# A minibinder for a Leptospira magnesium transporter

The target is a magnesium transporter from Leptospira, or possibly one domain of it.

Target sequence: MEDSKNNIIQIQIAESFMKKNTKNRFLEILRKKDRANLRKFISKENYIDWINIYTAPFEERSKIFKKYNITDFTLVFILSESITFNEKILHLGNAIEEIVGREITSIISIIPGKLALYESESEFSGFILSEPWLPKN

Starting binder sequence: MKSEREQLEKLLSEAQKLLRKAKAGERSSEQVKNQVLMAYSSIVHILKENGNEEDKKEAHERLEEADESDDAIEIVEKLIEFLEELLSQ

Structure prediction before any mutation:
């Protein structure tokens, strides 16, 4: 049962945020339950559909938290290149403290399929959204 | 509340670091391209919030151009040039 809920979240992440062709490869890895290849897939950083999704810089987090009624205690699901964090559920505040700025490639799913925080191995981090972000909302 | 300038200066610093890492072979071309696209998306957001419609349109056009490029070093260099232009205002 726990694995089916996690699979649903992972599918929602892929459906909302991944490029069509890399999404198919991701879903195959999930079907085979190949966790080492899952972490390897995440580490490649070549699957996010940046043209068709919306982003906001990490510095906008207080506005995003307010709009979506999110707190540091919100439970989040993590896809990560790190065995320490991959497929873990943490409180959002702890996930930010442990992952953001550490260059550990991760997708921190805050609202499955709608809102996540993307941590890159490079110098860029930020939110990814499946719907337009307007700060005044 | 960070100003538009402070946000753009941070992105420039990050892009310069990305260029150095890319030239050193510490990042694959796909990783570099991913980060350039993410940076442009952030720039579009910053400019949209602050009402710079002409620069926002240009940033979006550059995002599309970078996505079509196969030259990862070139698109980082172009990103840096664009950020420097924005900051020279």
């Amino acid at each position: 049962m726990e694995d089916s809920k996690n699979n649903i979240i992972q599918i929602q992440i892929a459906e909302s945020f991944m490029k069509k062709n890399t999404k198919n490869r991701f879903l195959e890895i999930l079907r085979k339950k190949d966790r080492a290849n899952l972490r390897k897939f995440i580490s490649k950083e070549n699957y996010i559909d940046w043209i068709n999704i919306y982003t906001a810089p990490f510095e906008e987090r207080s506005k995003i938290f307010k709009k979506y009624n999110i707190t540091d205690f919100t439970l989040v699901f993590i896809l990560s290149e790190s065995i320490t964090f991959n497929e873990k559920i943490l409180h959002l505040g702890n996930a930010i403290e442990e992952i953001v700025g550490r260059e550990i490639t991760s997708i921190i799913s805050i609202i499955p399929g709608k809102l996540a925080l993307y941590e890159s191995e490079s110098e860029f981090s930020g939110f990814i959204l499946s719907e337009p972000w307007l700060p005044k909302n | 509340m960070k100003s538009e300038r402070e946000q753009l200066e941070k992105l420039l610093s990050e892009a310069q670091k990305l260029l150095r890492k890319a030239k050193a072979g510490e990042r694959s071309s796909e990783q570099v391209k991913n980060q350039v696209l993410m940076a442009y998306s952030s720039i579009v957001h910053i400019l949209k919030e602050n009402g710079n419609e002409e620069d926002k349109k240009e940033a979006h056009e550059r995002l599309e151009e970078a996505d079509e490029s196969d030259d990862a070093i070139e698109i980082v260099e172009k990103l840096i040039e664009f950020l420097e232009e924005l900051l020279s205002q």

All structures and outcomes described here are computed predictions, plausible but not verified by measurement.

## Positions across the binder's three helices

The first variant, A15E+E49Y, changes binder Ala15 in helix 1 and Glu49 in helix 2. The starting design is the initial reference, and it has no reliable placement on the target, so neither residue has assignable contacts. Given these changes, the model would expect diminished binding. The variant cannot be placed reliably either, and the two effects cannot be separated.

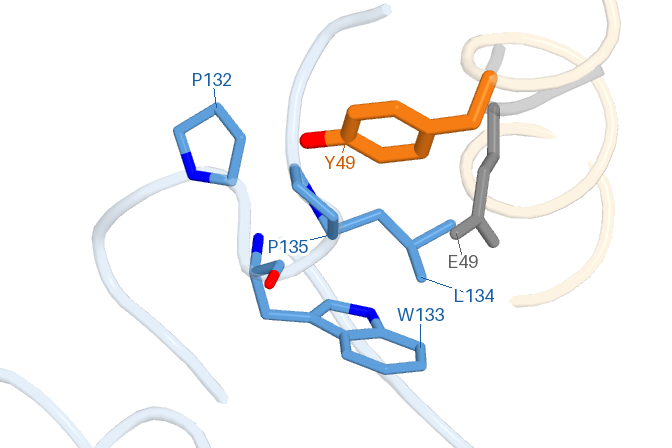
E49Y is shown with the old binder laid onto the new pose, the old side chain in gray, the new one in orange, and target Pro132, Trp133, Leu134 and Pro135 in blue. Each close-up shows one of several predicted models, with close polar atoms joined by dashes; a bond that most other predictions lack is treated as absent in the text.

K2F+E14F puts phenylalanines at binder Lys2, in the N-terminal loop, and Glu14, in helix 1, both without defined partners. Swapping them in is predicted to leave a weaker binder. Two charges give way to aromatic rings, but no dependable binding mode emerges to explain the loss.

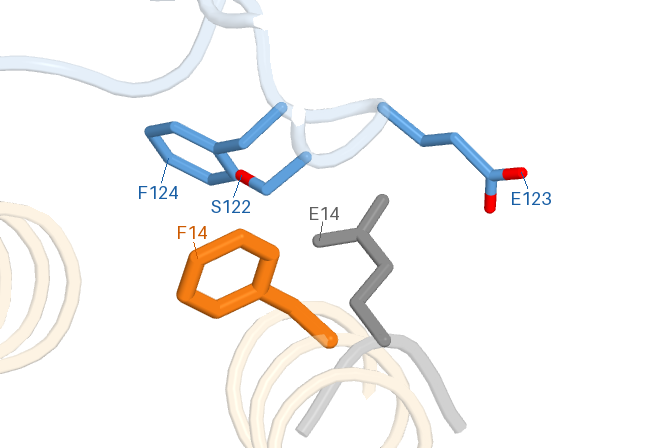
E14F is shown with target Ser122, Glu123 and Phe124.

H45L replaces binder His45 in helix 2, whose contacts are likewise unknown, with a branched aliphatic residue. The change is expected to weaken binding. The pose stays uncertain, which suggests that hydrophobicity alone at this position does not anchor the binder.

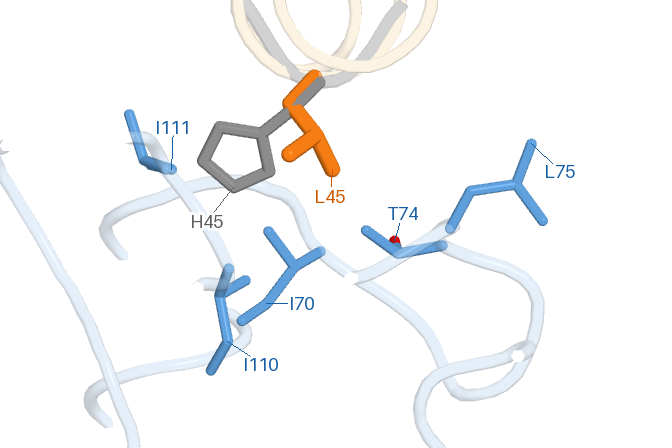
H45L is shown with target Ile70, Thr74, Leu75, Ile110 and Ile111, with the old binder laid onto the new pose.

E14R+N34I reverses the charge of binder Glu14 and makes Asn34 in helix 2 nonpolar. Neither has an established partner. Per the model, the pair probably impairs recognition of the target. The complex remains too ill defined to trace the loss to either change.

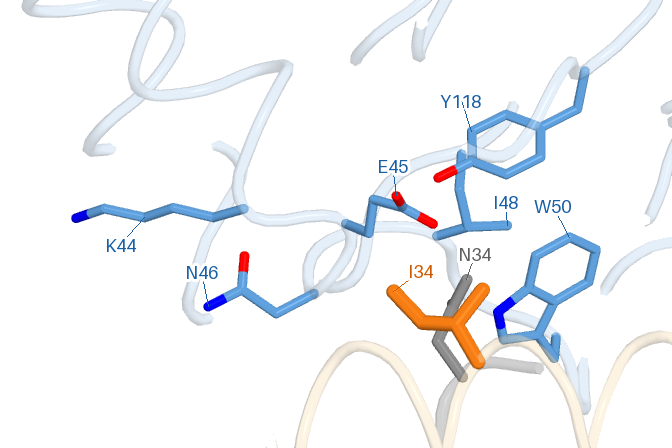
N34I is shown with target Lys44, Glu45, Asn46, Trp50 and Tyr118.

N34R changes the same binder asparagine alone, exchanging a short neutral amide for a long cationic side chain. Given this change, the model would expect poorer binding. There is again no trustworthy geometry from which to infer a cause.

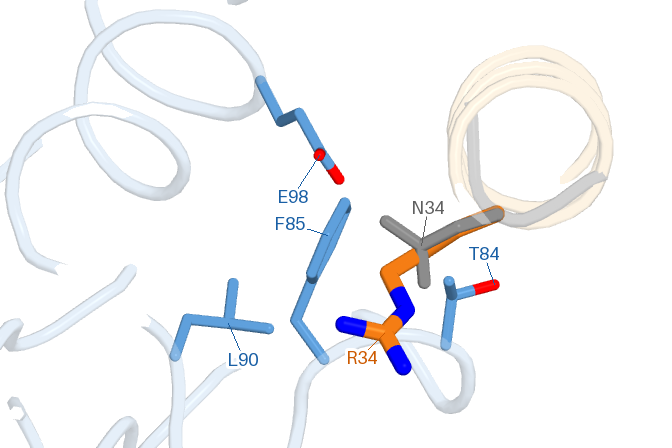
N34R is shown with target Thr84, Phe85, Leu90 and Glu98, with the old binder laid onto the new pose.

D67S removes the negative charge of binder Asp67, a helix 3 residue with no assigned contacts. The serine is predicted to leave the design a weaker binder. Its placement remains unsettled, and the decline is unexplained.

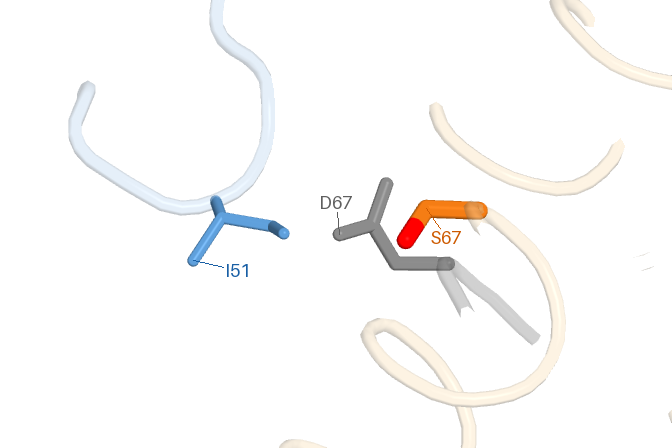
D67S is shown with target Ile51.

N34M+M38F installs larger nonpolar side chains at binder Asn34 and Met38, one turn apart on helix 2 and without known partners. The pair is expected to weaken binding. The added bulk yields no well-defined interface, and neither change can be blamed individually.

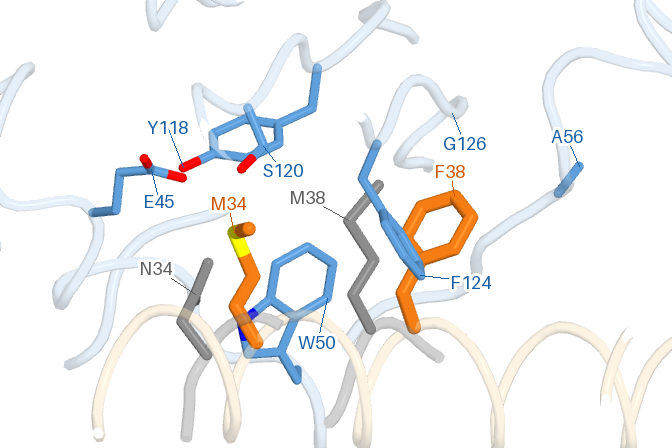
N34M+M38F is shown with target Glu45, Trp50, Tyr118 and Phe124.

Q35E+D67W makes binder Gln35 in helix 2 acidic and replaces Asp67 with a large aromatic residue. The original contacts of both are undetermined. Per the model, these changes probably impair recognition. The uncertain pose offers no reason, and the starting design remains the reference.

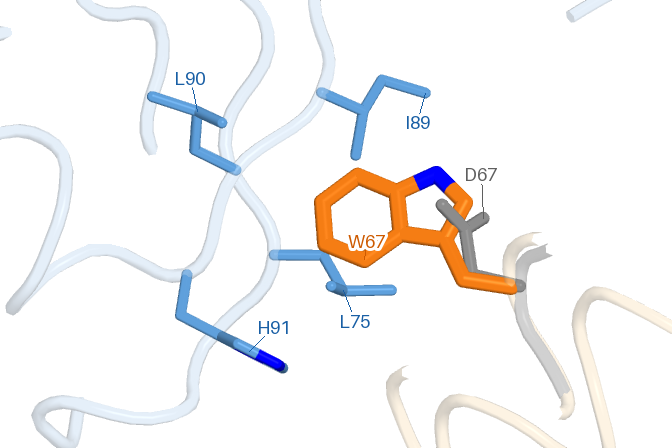
D67W is shown with target Leu75, Ile89, Leu90 and His91, with the old binder laid onto the new pose.

H45Y exchanges the imidazole of binder His45, still without assigned contacts, for a phenol. Given this change, the model would expect improved binding, and the variant becomes the reference. The binder now adopts a defined pose. Tyr45 lies against the target strand formed by Thr55, Ala56 and Pro57, touches target Glu60, Trp133 and Leu134, and hydrogen bonds to that glutamate. Tyrosine probably suits the site because it combines a broad packing surface with a hydroxyl that reaches the carboxylate. Histidine is shorter, and leucine has neither ring nor hydroxyl.

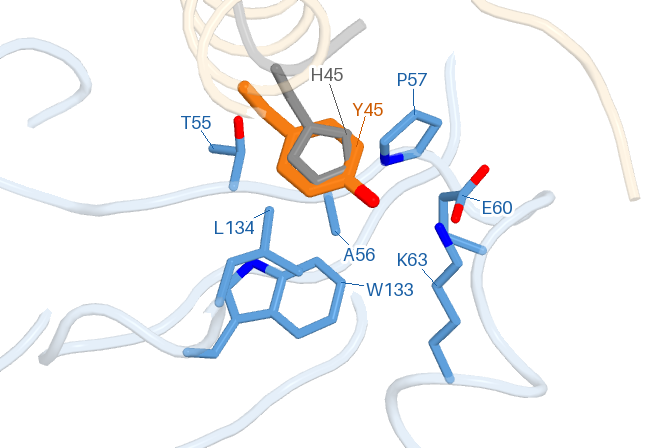
H45Y is shown with target Thr55, Ala56, Pro57, Glu60, Trp133 and Leu134.

L18V shortens binder Leu18 in helix 1, which only grazes target Phe124. Swapping in valine is predicted to leave an about equally good binder, and the change is not kept. Val18 has no persistent contact. Elsewhere, binder Glu30 gains a hydrogen bond to target Asn46, while binder Gln7, Lys10 and Met38 lose contacts with target Glu60, Glu59 and Gly126, respectively. The leucine's marginal contact seems to contribute little.

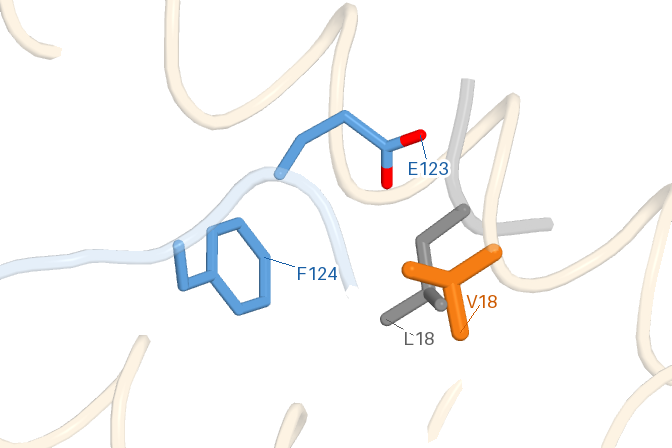
L18V is shown with target Glu123 and Phe124.

## The target-facing side of binder helix 2

N34R is now made in the Tyr45 background. Here binder Asn34 hydrogen bonds to target Glu45, Trp50 and Tyr118 and rests against the first two. The change is expected to weaken binding greatly, and the defined pose is lost. Although an arginine might seem a good partner for target Glu45, it is probably too long for a site where a compact amide can both donate and accept hydrogen bonds. The earlier losses in variants with arginine, isoleucine or methionine here are consistent with this reading.

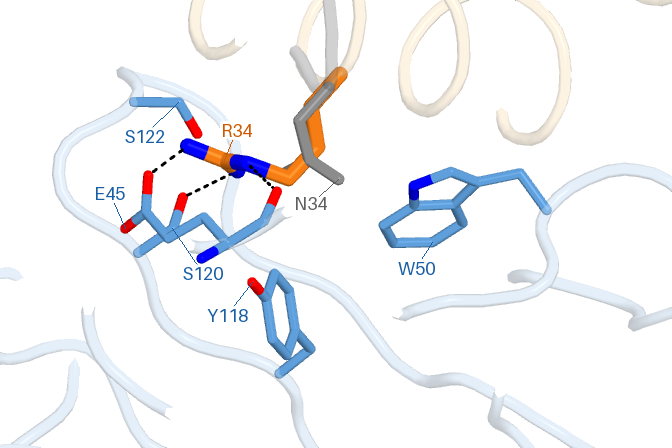
N34R is shown with target Glu45, Trp50, Tyr118, Ser120 and Ser122.

E49I removes the charge of binder Glu49, which forms a salt bridge with target Lys63 but also sits near the like charge of target Glu60. Per the model, the change probably leaves recognition about intact, and it is not carried forward. Ile49 contacts target Leu134 instead. Binder Glu30 again gains its bond to target Asn46, while binder Lys10 and Met38 lose some packing. Relief of repulsion and a new nonpolar contact may roughly offset the lost salt bridge.

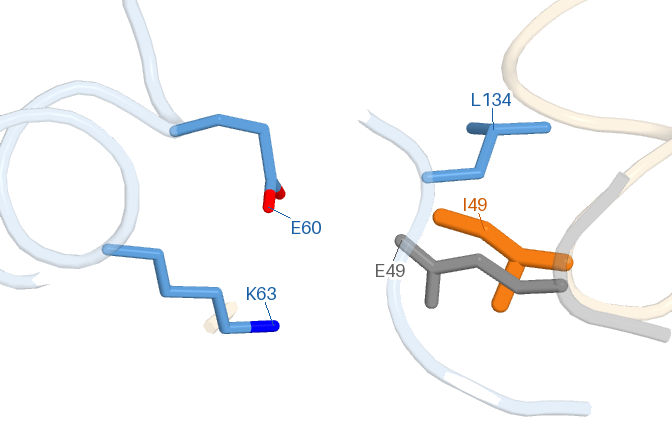
E49I is shown with target Glu60, Lys63 and Leu134.

Y45N puts a small amide in place of binder Tyr45, which covers target Thr55 to Pro57 and bonds to target Glu60. Given this change, the model would expect diminished binding. The binder can no longer be placed with confidence. Asparagine can form hydrogen bonds, but probably lacks the reach and the flat surface to engage both the glutamate and the strand.

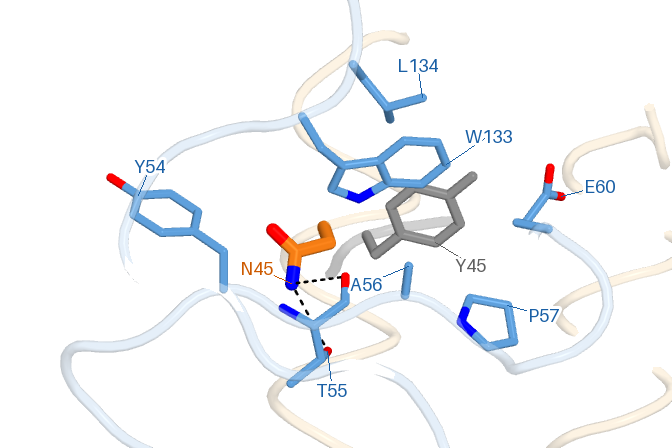
Y45N is shown with target Tyr54, Thr55, Ala56, Pro57 and Glu60.

M38N introduces the same amide at binder Met38, which lies among target Trp50, Tyr118, Phe124, Ser125 and Gly126. Swapping it in is predicted to leave a much weaker binder, with no settled pose. This largely aromatic patch probably offers a polar group too little in return for the water it must shed.

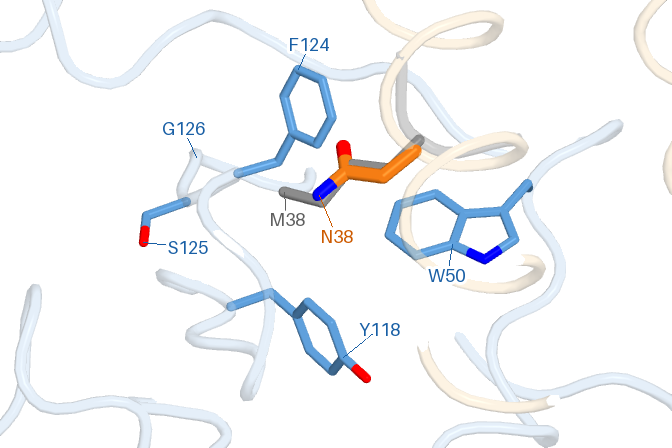
M38N is shown with target Trp50, Tyr118, Phe124, Ser125 and Gly126.

S41A+K48H changes binder Ser41, which touches target Thr55 and hydrogen bonds to it through both side chain and backbone, and binder Lys48, which just brushes target Tyr54. The pair is expected to improve binding greatly, and the variant becomes the reference. Ala41 still rests on Thr55 but without the hydrogen bonds, His48 has no lasting contact, and binder Tyr45 loses target Leu134. These contacts do not explain the gain. Alanine may stabilize the helix and be easier to bury than serine, but no variant separates the two changes.

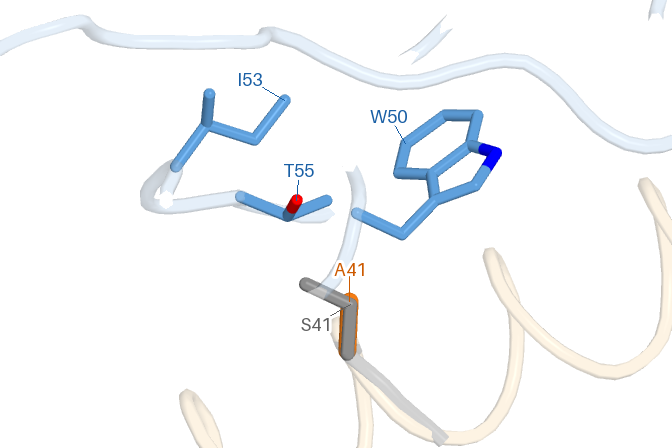
S41A is shown with target Trp50, Ile53 and Thr55.

## Around target Glu121 and Trp50

Q31K adds a positive charge at binder Gln31 in helix 2, which hydrogen bonds to target Glu45 and Glu121. Per the model, the change probably enhances recognition, and it is carried forward. Lys31 forms a salt bridge with target Glu121, bonds to the backbone of target Ser43 and lies against target Lys44. Binder Arg27 switches its salt bridge from target Glu103 to Glu121, and binder Lys21 loses its own with Glu103. A cation plausibly complements these acidic loops better than a neutral amide.

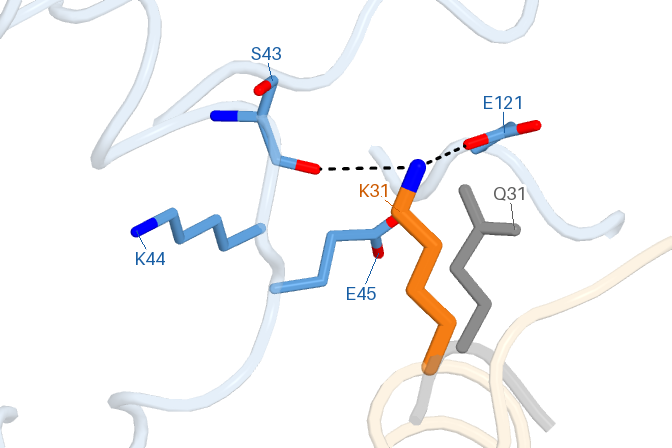
Q31K is shown with target Ser43, Lys44, Glu45 and Glu121.

M38P places a proline within helix 2 at binder Met38, which in this reference contacts target Trp50, Tyr118 and Phe124. Given this change, the model would expect improved binding, and the variant becomes the reference. Pro38 keeps the contacts with Trp50 and Phe124. Binder Asn34 and His60 gain hydrogen bonds to the backbones of target Lys44 and Ile51, respectively. Binder Arg27 loses target Glu121 and Ser122, and binder Lys31 loses target Ser43.

Proline usually disrupts helices, but its compact nonpolar ring packs well against aromatic residues and may let this helix sit closer. A preference for modest nonpolar bulk would also fit the losses with asparagine and, less directly, with phenylalanine in N34M+M38F.

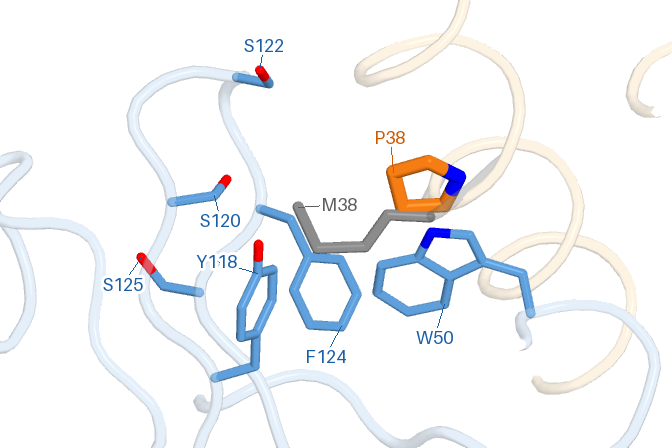
M38P is shown with target Trp50, Tyr118, Ser122 and Phe124.

## The binder's N-terminus and helix 1

K2L+L19Q changes binder Lys2 in the terminal loop and Leu19 in helix 1, neither of which touches the target consistently. Swapping in the pair is predicted to leave a stronger binder, and both changes are kept. Leu2 lies against target Glu59, perhaps along the aliphatic part of its side chain, while Gln19 has no stable contact. The new packing may help, but an effect of Gln19 on the binder itself cannot be excluded.

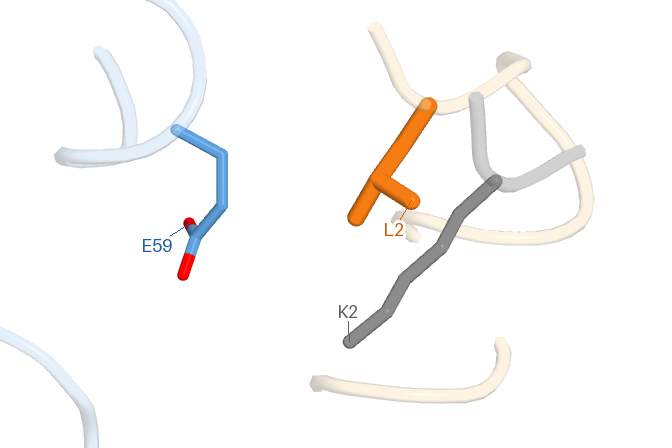
K2L is shown with target Glu59.

K17E reverses the charge of binder Lys17 in helix 1, which rests against target Glu123. The change is expected to leave binding about as it is, and the reference stays unchanged. Glu17 keeps the contact, now between like charges. Elsewhere, binder Gln35 gains a hydrogen bond to the backbone of target Glu121, and binder Val44 reaches target Trp133. These gains may offset the repulsion, or solvent may screen it.

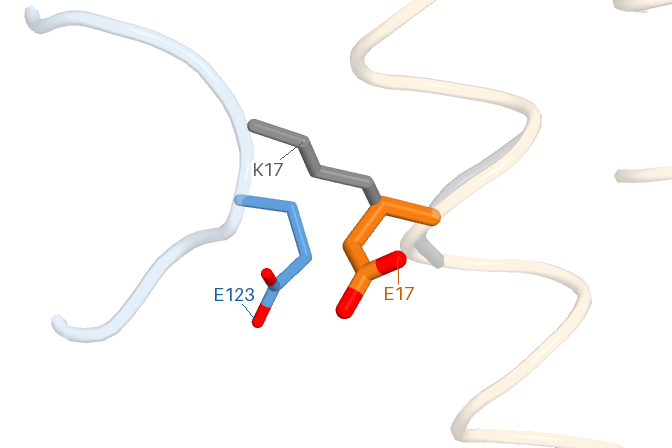
K17E is shown with target Glu123.

## The interface as a whole

The best design overall carries K2L+L19Q+Q31K+M38P+S41A+H45Y+K48H. It has a confidently modelled interface and is predicted to bind far better than the starting design.

Final binder sequence: MLSEREQLEKLLSEAQKLQRKAKAGERSSEKVKNQVLPAYASIVYILHENGNEEDKKEAHERLEEADESDDAIEIVEKLIEFLEELLSQ

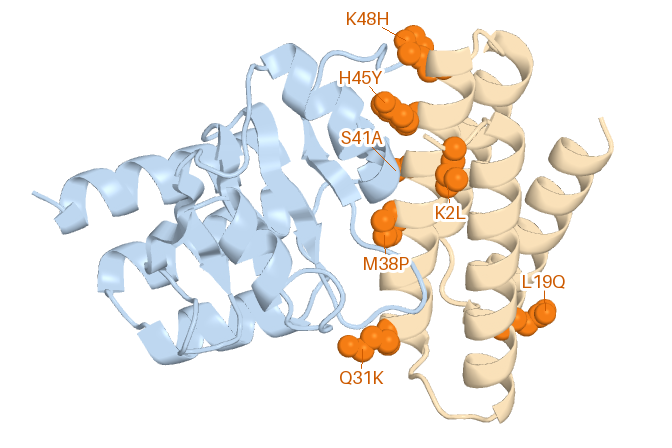
The whole final complex is shown with the target in pale blue, the binder in pale orange and the side chains that differ from the start as orange spheres.

The predictions favor an interface carried by binder helix 2. Position 45 calls for tyrosine, which covers target Thr55 to Pro57 and bonds to target Glu60. Position 38 suits a nonpolar residue against target Trp50, with proline preferred to methionine. Position 34 suits asparagine, which in the final model bonds to the backbone of target Lys44 and Glu45, and position 31 suits a lysine that pairs with target Glu45 and Glu121. Binder Ala41 and His48 are supported only as a pair. In the final model the former meets target Trp50 and Thr55, and the latter target Tyr54 and Leu134.

The flanking contacts are less well tested. Binder Leu11, Glu14 and Ala15 gather around target Phe124, binder Lys21 and Arg27 form salt bridges with target Glu123, and helix 3 covers target Ile51. Binder positions 17, 18 and 49 each tolerate the single change tried alone there.

The predictions argue against arginine at binder position 34, a polar amide at 38, and leucine or asparagine at 45, and they give no support to the large aromatic residues tried in pairs of changes elsewhere on the starting design. They favor compact side chains facing target Trp50, a tyrosine across the neighboring strand, and positive charge beside target Glu45 and Glu121.